The target is a DUF1330 domain-containing protein from Paenibacillaceae.

Target sequence: MNAYALMVEYRIEEEARADYLALIGRLAEGGVPVSLYEGTDQPNLFVEIWPAASEEEARACQEERLSERSPWVGIGGMVAGGRSRIHAWTFKPSLGRRPLA

Starting minibinder sequence: MSNEEALEILAEYLRKLQPKLYEEVEYVEVFENNQGQKAIIVHTKDGKEHVMFIRYIIEALAAQ

The predicted pose of the binder on its target:
Amino acid sequence: MNAYALMVEYRIEEEARADYLALIGRLAEGGVPVSLYEGTDQPNLFVEIWPAASEEEARACQEERLSERSPWVGIGGMVAGGRSRIHAWTFKPSLGRRPLA
Amino acid sequence: MSNEEALEILAEYLRKLQPKLYEEVEYVEVFENNQGQKAIIVHTKDGKEHVMFIRYIIEALAAQ
């Protein structure tokens, strides 16, 4: 069970969607520990969740993921509004498992 | 915003705009960053996870 995560969030241009899914498929096959999600009611909103054991590990992951050396750098050209609209934050648990009333 | 307020907003959103998903929710978890922004992980009975950011849920409710 991971206590921390890096979450990377962005919207993909509709015109780039197919290229994005192809790129993500190739990158994910490399055995990286990322989980990928698309918004249920927000088409082309994508979220990467990178697990981390600590806040320090999450911040290190953030630095690497956003670096120009990252294999994921190609996503920037596909993002609506450009790579400056990629939002990356380290997240920590705030409320554990809870039924939703 | 408190976690309880965030869950109330999520529940309202699901009941109004995603009622089929609402029926399938098993449990939720809340994560937050150092800016106070919240992400809710919705776990459904079929074992799937849905990531929902509170700011987008609020926008969807306001657009109603």
């Amino acid at each position: 069970m991971n206590a921390y995560a890096l979450m990377v969030e962005y919207r993909i241009e509709e015109e780039a969607r197919a290229d994005y899914l192809a790129l993500i498929g190739r990158l994910a096959e490399g055995g990286v520990p990322v989980s990928l999600y698309e918004g249920t009611d927000q088409p082309n909103l994508f979220v990467e969740i990178w697990p981390a054991a600590s806040e320090e590990e999450a911040r290190a992951c953030q630095e690497e993921r956003l670096s120009e050396r990252s294999p994921w750098v190609g996503i920037g050209g596909m993002v609506a509004g450009g790579r400056s609209r990629i939002h990356a934050w380290t997240f920590k648990p705030s409320l554990g498992r809870r039924p939703l009333a | 915003m408190s976690n309880e307020e965030a869950l109330e907003i999520l529940a309202e959103y699901l009941r109004k705009l995603q009622p089929k998903l609402y029926e399938e929710v098993e449990y939720v978890e809340v994560f937050e960053n150092n800016q106070g922004q919240k992400a809710i992980i919705v776990h459904t009975k079929d074992g799937k996870e849905h990531v929902m950011f509170i700011r987008y849920i609020i926008e969807a409710l306001a657009a109603q």

All structures and binding outcomes described here are computed predictions, and none has been measured in an experiment.

Round 1 tests Asn33Lys, and the predicted strength of binding shrinks sharply. Asn33, on the binder's first strand, rests against the target's Trp89 and Phe91. With lysine there, no reliable bound structure emerges, so there are no new contacts to inspect. One plausible reading is that a longer side chain fits less well than compact asparagine beside these two rings. The starting sequence remains the best design so far.

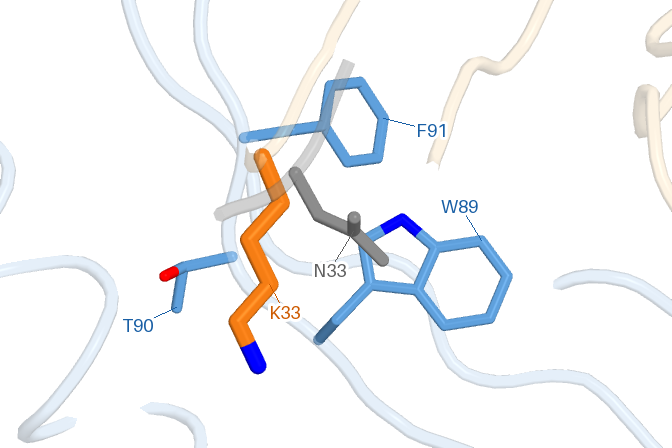
Asn33Lys is shown beside target Trp89, Thr90 and Phe91, with the old side chain in gray, the new one in orange and the target's residues in blue. Only one of the repeated predictions is pictured each time, with dashes for its possible hydrogen bonds; a bond that most other predictions lack is treated as absent in the text.

In round 2, the Tyr56Phe variant is predicted to lose affinity. Tyr56, in the binder's third helix, hydrogen-bonds to target Glu9 and packs against Glu9 and Leu45. Phenylalanine keeps that packing and also touches target Gln42, but without a hydroxyl it cannot make the hydrogen bond. Nearby, binder Phe31 loses contact with target Met7, and binder Phe53 with Glu9. The likely lesson is that a ring beside a carboxylate does better when it carries a hydrogen-bond donor. Tyrosine stays.

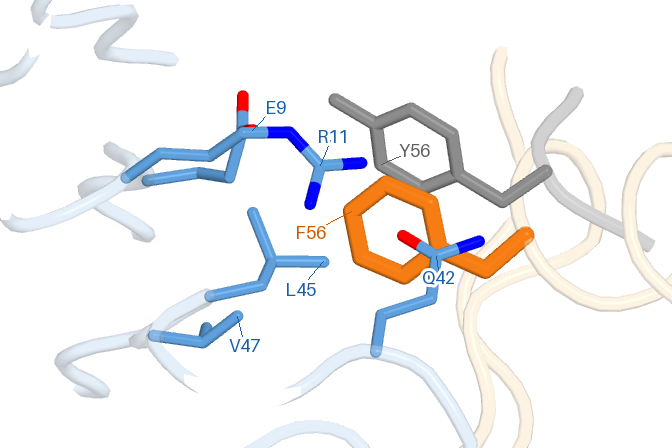
Tyr56Phe is shown with target Glu9, Arg11, Gln42, Leu45 and Val47.

Round 3 introduces Arg15Pro, and the binder is expected to grip the target more loosely than the best design so far does. Arg15 only grazes target Ala101, yet the proline variant cannot be placed on the target with confidence. The cause probably lies within the binder. Position 15 is in the first helix, and proline, which has no backbone NH to donate, tends to break helices. That could disturb neighbors that do hold the target. The mutation is dropped.

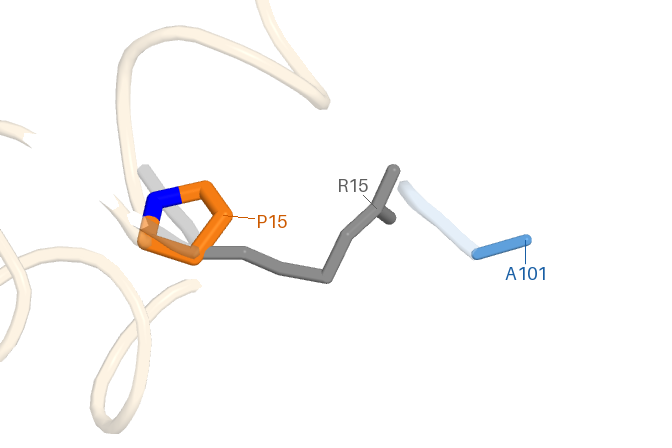
Arg15Pro is shown near target Ala101.

In round 4, the computed outcome for Glu32Asn, compared with the best design so far, is a loss. Glu32, on the first strand, pairs its backbone with that of target Lys92, and it also hydrogen-bonds to and packs against target Ser94. The variant's binding mode is uncertain, so the contacts cannot explain the result. Asparagine is shorter and generally less suited to a β-strand, which may matter where the backbone itself does the binding. Glutamate is retained.

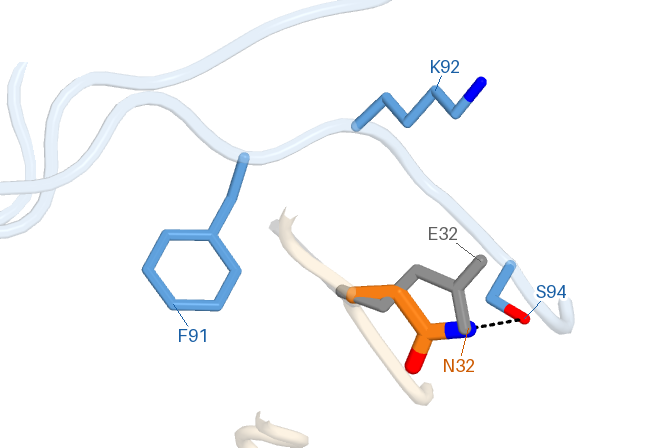
Glu32Asn is shown with target Phe91, Lys92 and Ser94.

Round 5 tries Phe53Tyr, and with it the binder is predicted to underperform the best design so far. Phe53 projects from the third strand onto target Met7, Glu9, Val47 and Phe91, a largely nonpolar patch. Tyrosine still meets Glu9 and Val47, but loses Met7 and Phe91 and gains no hydrogen bond. The added hydroxyl seems to shift the ring away from two hydrophobic partners without compensation. The starting design stands.

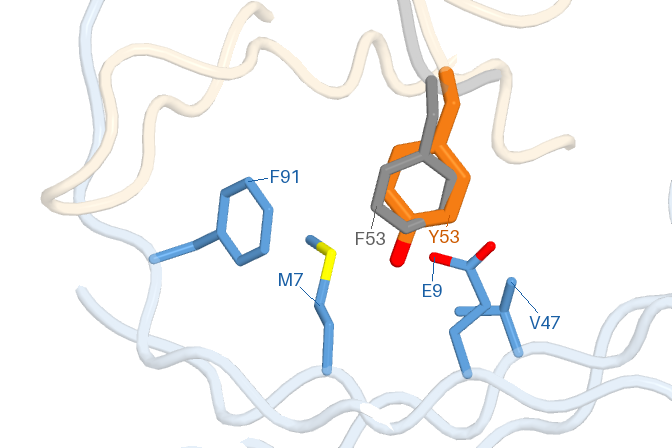
Phe53Tyr is shown among target Met7, Glu9, Val47 and Phe91.

In round 6, the Val30Ile variant's predicted affinity for the target increases greatly. Val30, on the first strand, makes backbone hydrogen bonds with target Ser94 and Leu95 and packs against both. Isoleucine preserves the hydrogen bonds and the packing on Leu95, though it no longer packs on Ser94. Elsewhere, binder Leu7 gains contact with target Arg98, while binder Val28 stops packing on Arg98 and binder Ala11 leaves target Leu100.

Isoleucine retains valine's strand-favoring β-branch and adds one carbon, which may fill the space beside Leu95 better. The contacts alone do not account for so large a gain. This variant becomes the best design so far.

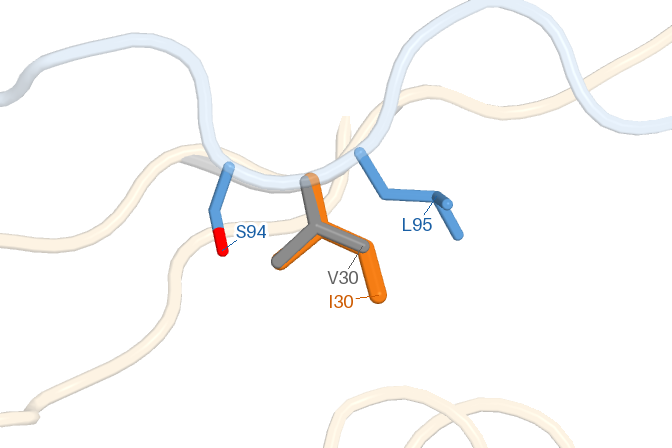
Val30Ile is shown with target Ser94 and Leu95.

Round 7 makes Phe53Trp on the Val30Ile design, and the modelled strength of binding shrinks severely. Phenylalanine's seat among target Met7, Glu9, Val47 and Phe91 gives way to a complex with no dependable structure. Taken with the tyrosine result, this suggests that the site has little room for anything larger than a phenyl ring. Phe53 is kept.

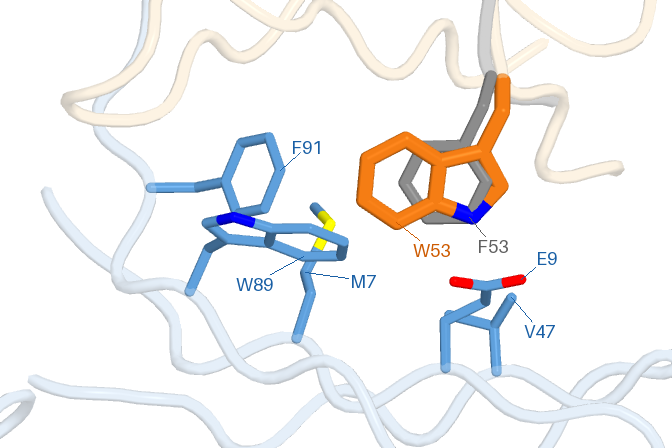
Phe53Trp is shown with target Met7, Glu9, Val47, Trp89 and Phe91.

In round 8, the Tyr56His variant is predicted to gain affinity. Like tyrosine, histidine hydrogen-bonds to target Glu9 and packs on Leu45. It gives up the packing on Glu9, but now both touches and hydrogen-bonds to target Gln42. Binder Gln37 also gains a hydrogen bond to target Trp89.

With two ring nitrogens, histidine can serve two polar partners. Phenylalanine, tyrosine and histidine thus fall in an order that suggests hydrogen bonding is what this position rewards. His56 joins Ile30 in the best design so far.

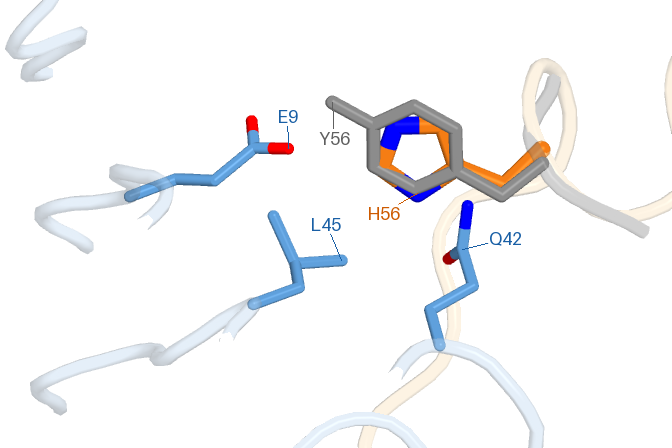
Tyr56His is shown with target Glu9, Gln42 and Leu45.

Round 9 brings Glu49Lys, and the binder is expected to grip the target far more loosely than the best design so far does. Glu49, on the third strand, hydrogen-bonds to target Tyr37 and lies against it. Lysine keeps only the packing. Binder His56 also loses its bond to target Gln42, and binder Phe31 its contact with target Met1. Hydrogen bonds form from binder Tyr22 to the backbone of target Ala101 and from binder Tyr27 to target Arg97, but do not rescue the variant.

A carboxylate readily accepts a hydrogen bond from a tyrosine hydroxyl, whereas lysine's charged amine cannot. That difference, or the charge reversal itself, may explain the loss. Glu49 stays.

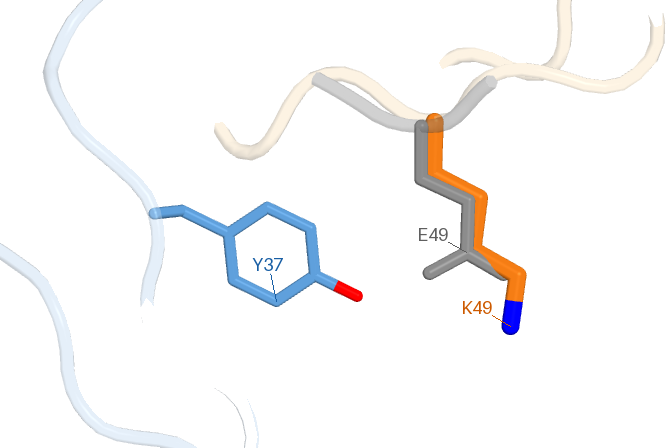
Glu49Lys is shown beside target Tyr37.

In round 10, the predicted outcome for Phe31Trp, relative to the best design so far, is a gain. Phe31, on the first strand, contacts target Met1, Met7, Phe91, Lys92 and Pro93. Tryptophan lets go of Met1, keeps the rest and reaches Tyr4 and Ala5. Meanwhile, binder Gln35 comes to rest on target Trp89 as binder Gln37 loses its hold there.

The broad indole ring appears to cover more of this mostly nonpolar surface, bridging two of the target's strands. The same substitution fared badly at position 53, so the value of extra bulk evidently depends on the space available. Trp31 is carried forward with Ile30 and His56.

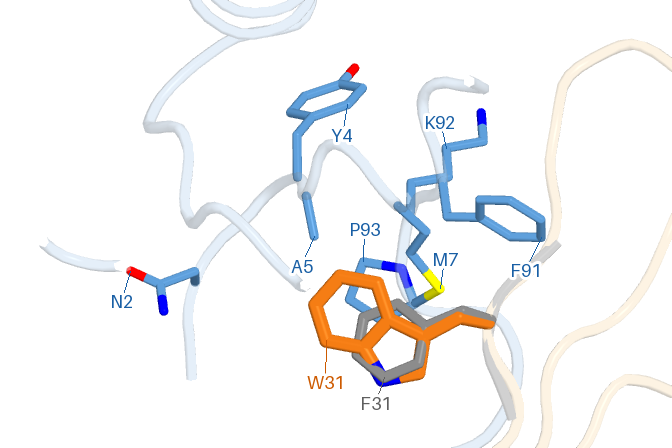
Phe31Trp is shown with target Asn2, Tyr4, Ala5, Met7, Phe91, Lys92 and Pro93.

Round 11 tests Trp31Leu, and with this mutation the binder is predicted to fall far behind the best design so far. Leucine touches only target Phe91 and Lys92, giving up Tyr4, Ala5, Met7 and Pro93. At target Trp89, binder Gln37 takes over from Gln35 again. Being hydrophobic is apparently not enough here, since the results for leucine, phenylalanine and tryptophan point to a need for a large, flat side chain. Trp31 is retained.

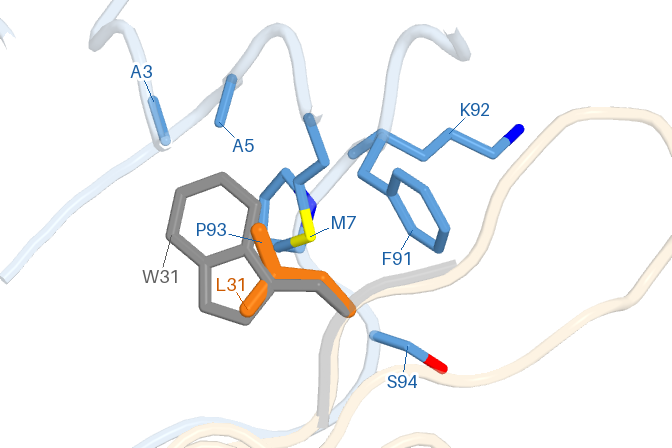
Trp31Leu is shown with target Ala3, Ala5, Met7, Phe91, Lys92, Pro93 and Ser94.

In round 12, the Val28Ile variant's computed affinity for the target is essentially maintained. Val28, on the first strand, makes a backbone hydrogen bond with target Arg98 and packs on Leu100. Isoleucine keeps that bond, adds a backbone bond with target Arg97 and packs on Arg98 instead of Leu100. These changes seem to balance, and either β-branched residue suits this stretch of target loop. With no clear advantage, the mutation is not adopted.

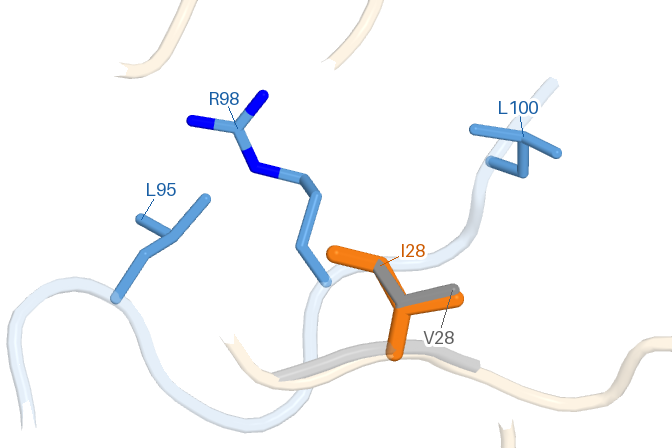
Val28Ile is shown with target Leu95, Arg98 and Leu100.

Round 13 tries Phe53Met, and the predicted strength of binding shrinks. Methionine still reaches target Met7 and Val47 but misses Glu9 and Phe91. A new contact between binder Val51 and target Val47 does not make up the difference. A slim, flexible chain probably fills the site less completely than a rigid ring. Having done better than larger, more polar and slimmer replacements, phenylalanine stays.

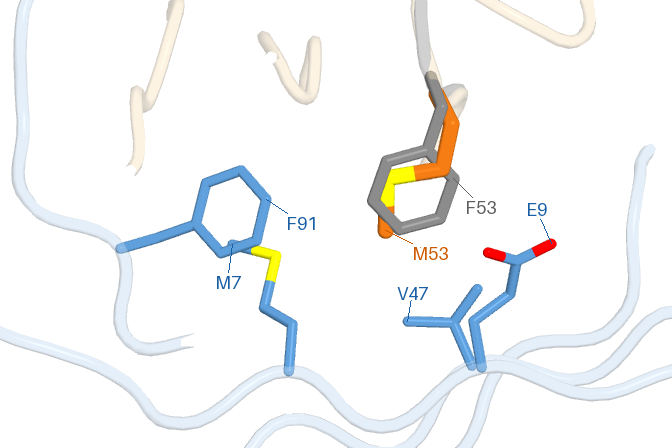
Phe53Met is shown among target Met7, Glu9, Val47 and Phe91.

In round 14, the Tyr27Phe variant is predicted to keep its affinity. Both rings, on the binder's first strand, lie against target Arg97. Tyr27 hydrogen-bonds to that arginine in the starting complex but not in the best design so far, so removing the hydroxyl appears to cost little. This contrasts with position 56, where the same substitution removes a hydrogen bond that is in use. Tyr27 is left in place.

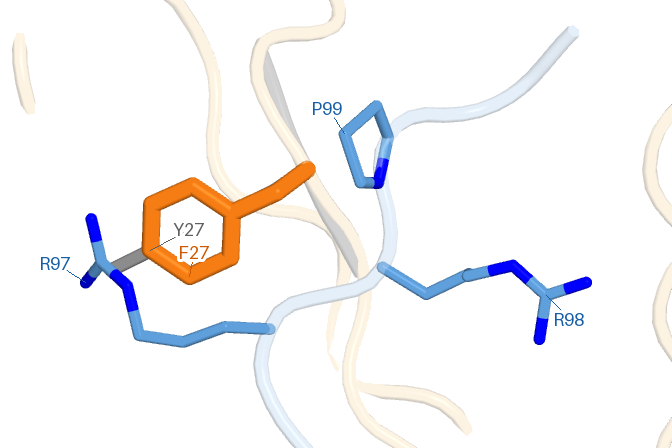
Tyr27Phe is shown with target Arg97, Arg98 and Pro99.

Round 15 introduces Glu32Lys, and the binder is expected to grip the target about as tightly as the best design so far does. The backbone pairing with target Lys92 survives, while the hydrogen bond to target Ser94 is replaced by simple packing. Neither that bond nor the negative charge therefore seems essential. The earlier loss with asparagine more likely reflects its short length or poor fit to a strand, although it was tested on a different background. Glu32 is kept.

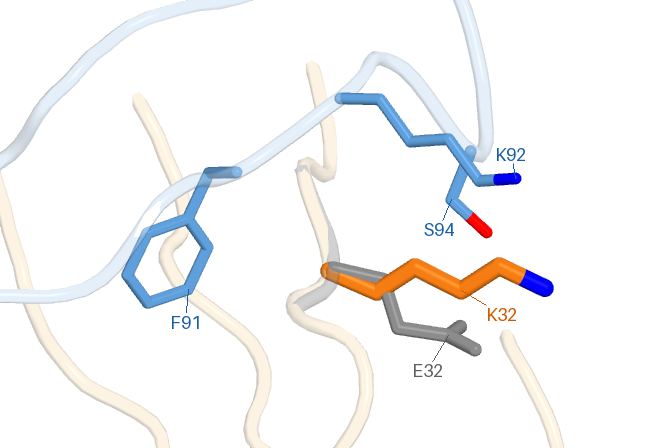
Glu32Lys is shown with target Phe91, Lys92 and Ser94.

In round 16, the modelled outcome for Glu4Asp, set against the best design so far, is a wash. Glu4, in the first helix, forms a salt bridge with target Arg98. Aspartate, one carbon shorter, scarcely reaches it. The bridge apparently contributes little, as is common for ion pairs involving flexible side chains that water can also satisfy. The design remains unchanged.

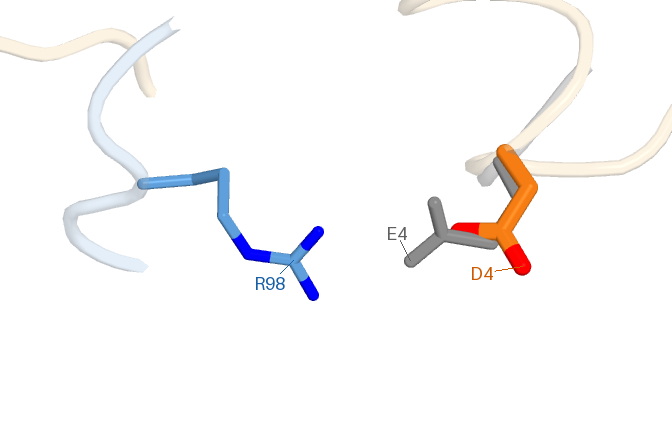
Glu4Asp is shown near target Arg98.

Round 17 makes Asn33Phe, and with it the binder is predicted to underperform the best design so far by a wide margin. Asparagine's contacts with target Trp89 and Phe91 might seem to invite another ring, but the variant yields no trustworthy bound arrangement. Both a charged and an aromatic replacement fare very poorly, which suggests a limit on size or a particular need for asparagine's shape. Asn33 stays.

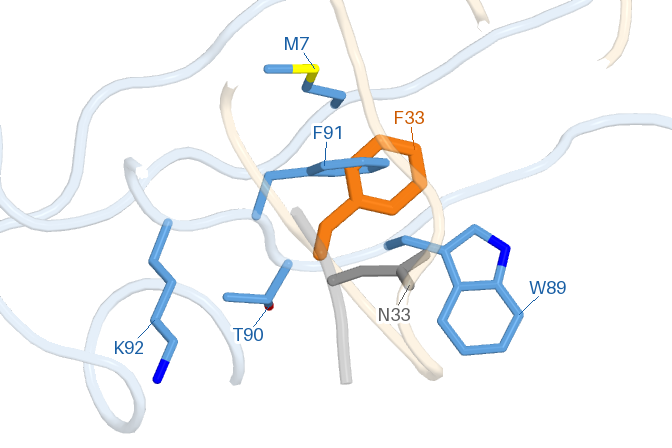
Asn33Phe, laid onto the earlier design's pose, is shown with target Met7, Trp89, Thr90, Phe91 and Lys92.

The best design overall is Val30Ile+Phe31Trp+Tyr56His. It is predicted to bind far better than the starting design, and its interface is modelled with confidence.

Final sequence: MSNEEALEILAEYLRKLQPKLYEEVEYVEIWENNQGQKAIIVHTKDGKEHVMFIRHIIEALAAQ

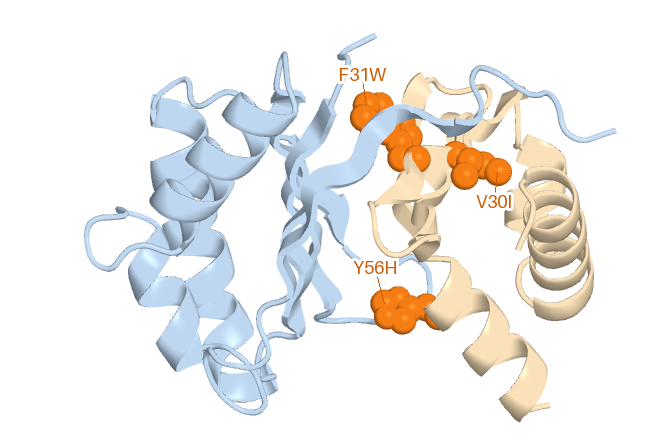
The whole final complex is shown with the target in pale blue, the binder in pale orange and the side chains that differ from the start as orange spheres.

For this target, the predictions favor a binder strand whose backbone, at positions 28, 30 and 32, pairs with the target's segment from Lys92 to Arg98. Along that strand they favor isoleucine at 30 against target Leu95, tryptophan at 31 across the surface formed by Tyr4, Ala5, Met7 and Phe91 to Pro93, and compact asparagine at 33 beside Trp89 and Phe91. Binder position 53 does best with phenylalanine among target Met7, Glu9, Val47 and Phe91. The target's polar groups appear to want matched partners, with binder Glu49 for Tyr37 and binder His56 for Glu9 and Gln42.

There is predicted latitude for aspartate at binder position 4, phenylalanine at 27, isoleucine at 28 and lysine at 32. The predictions argue against proline at 15 in the first helix, a smaller aliphatic side chain at 31, asparagine at 32, bulkier residues at 33, lysine at 49, larger or slimmer residues at 53, and a ring that cannot hydrogen-bond at 56.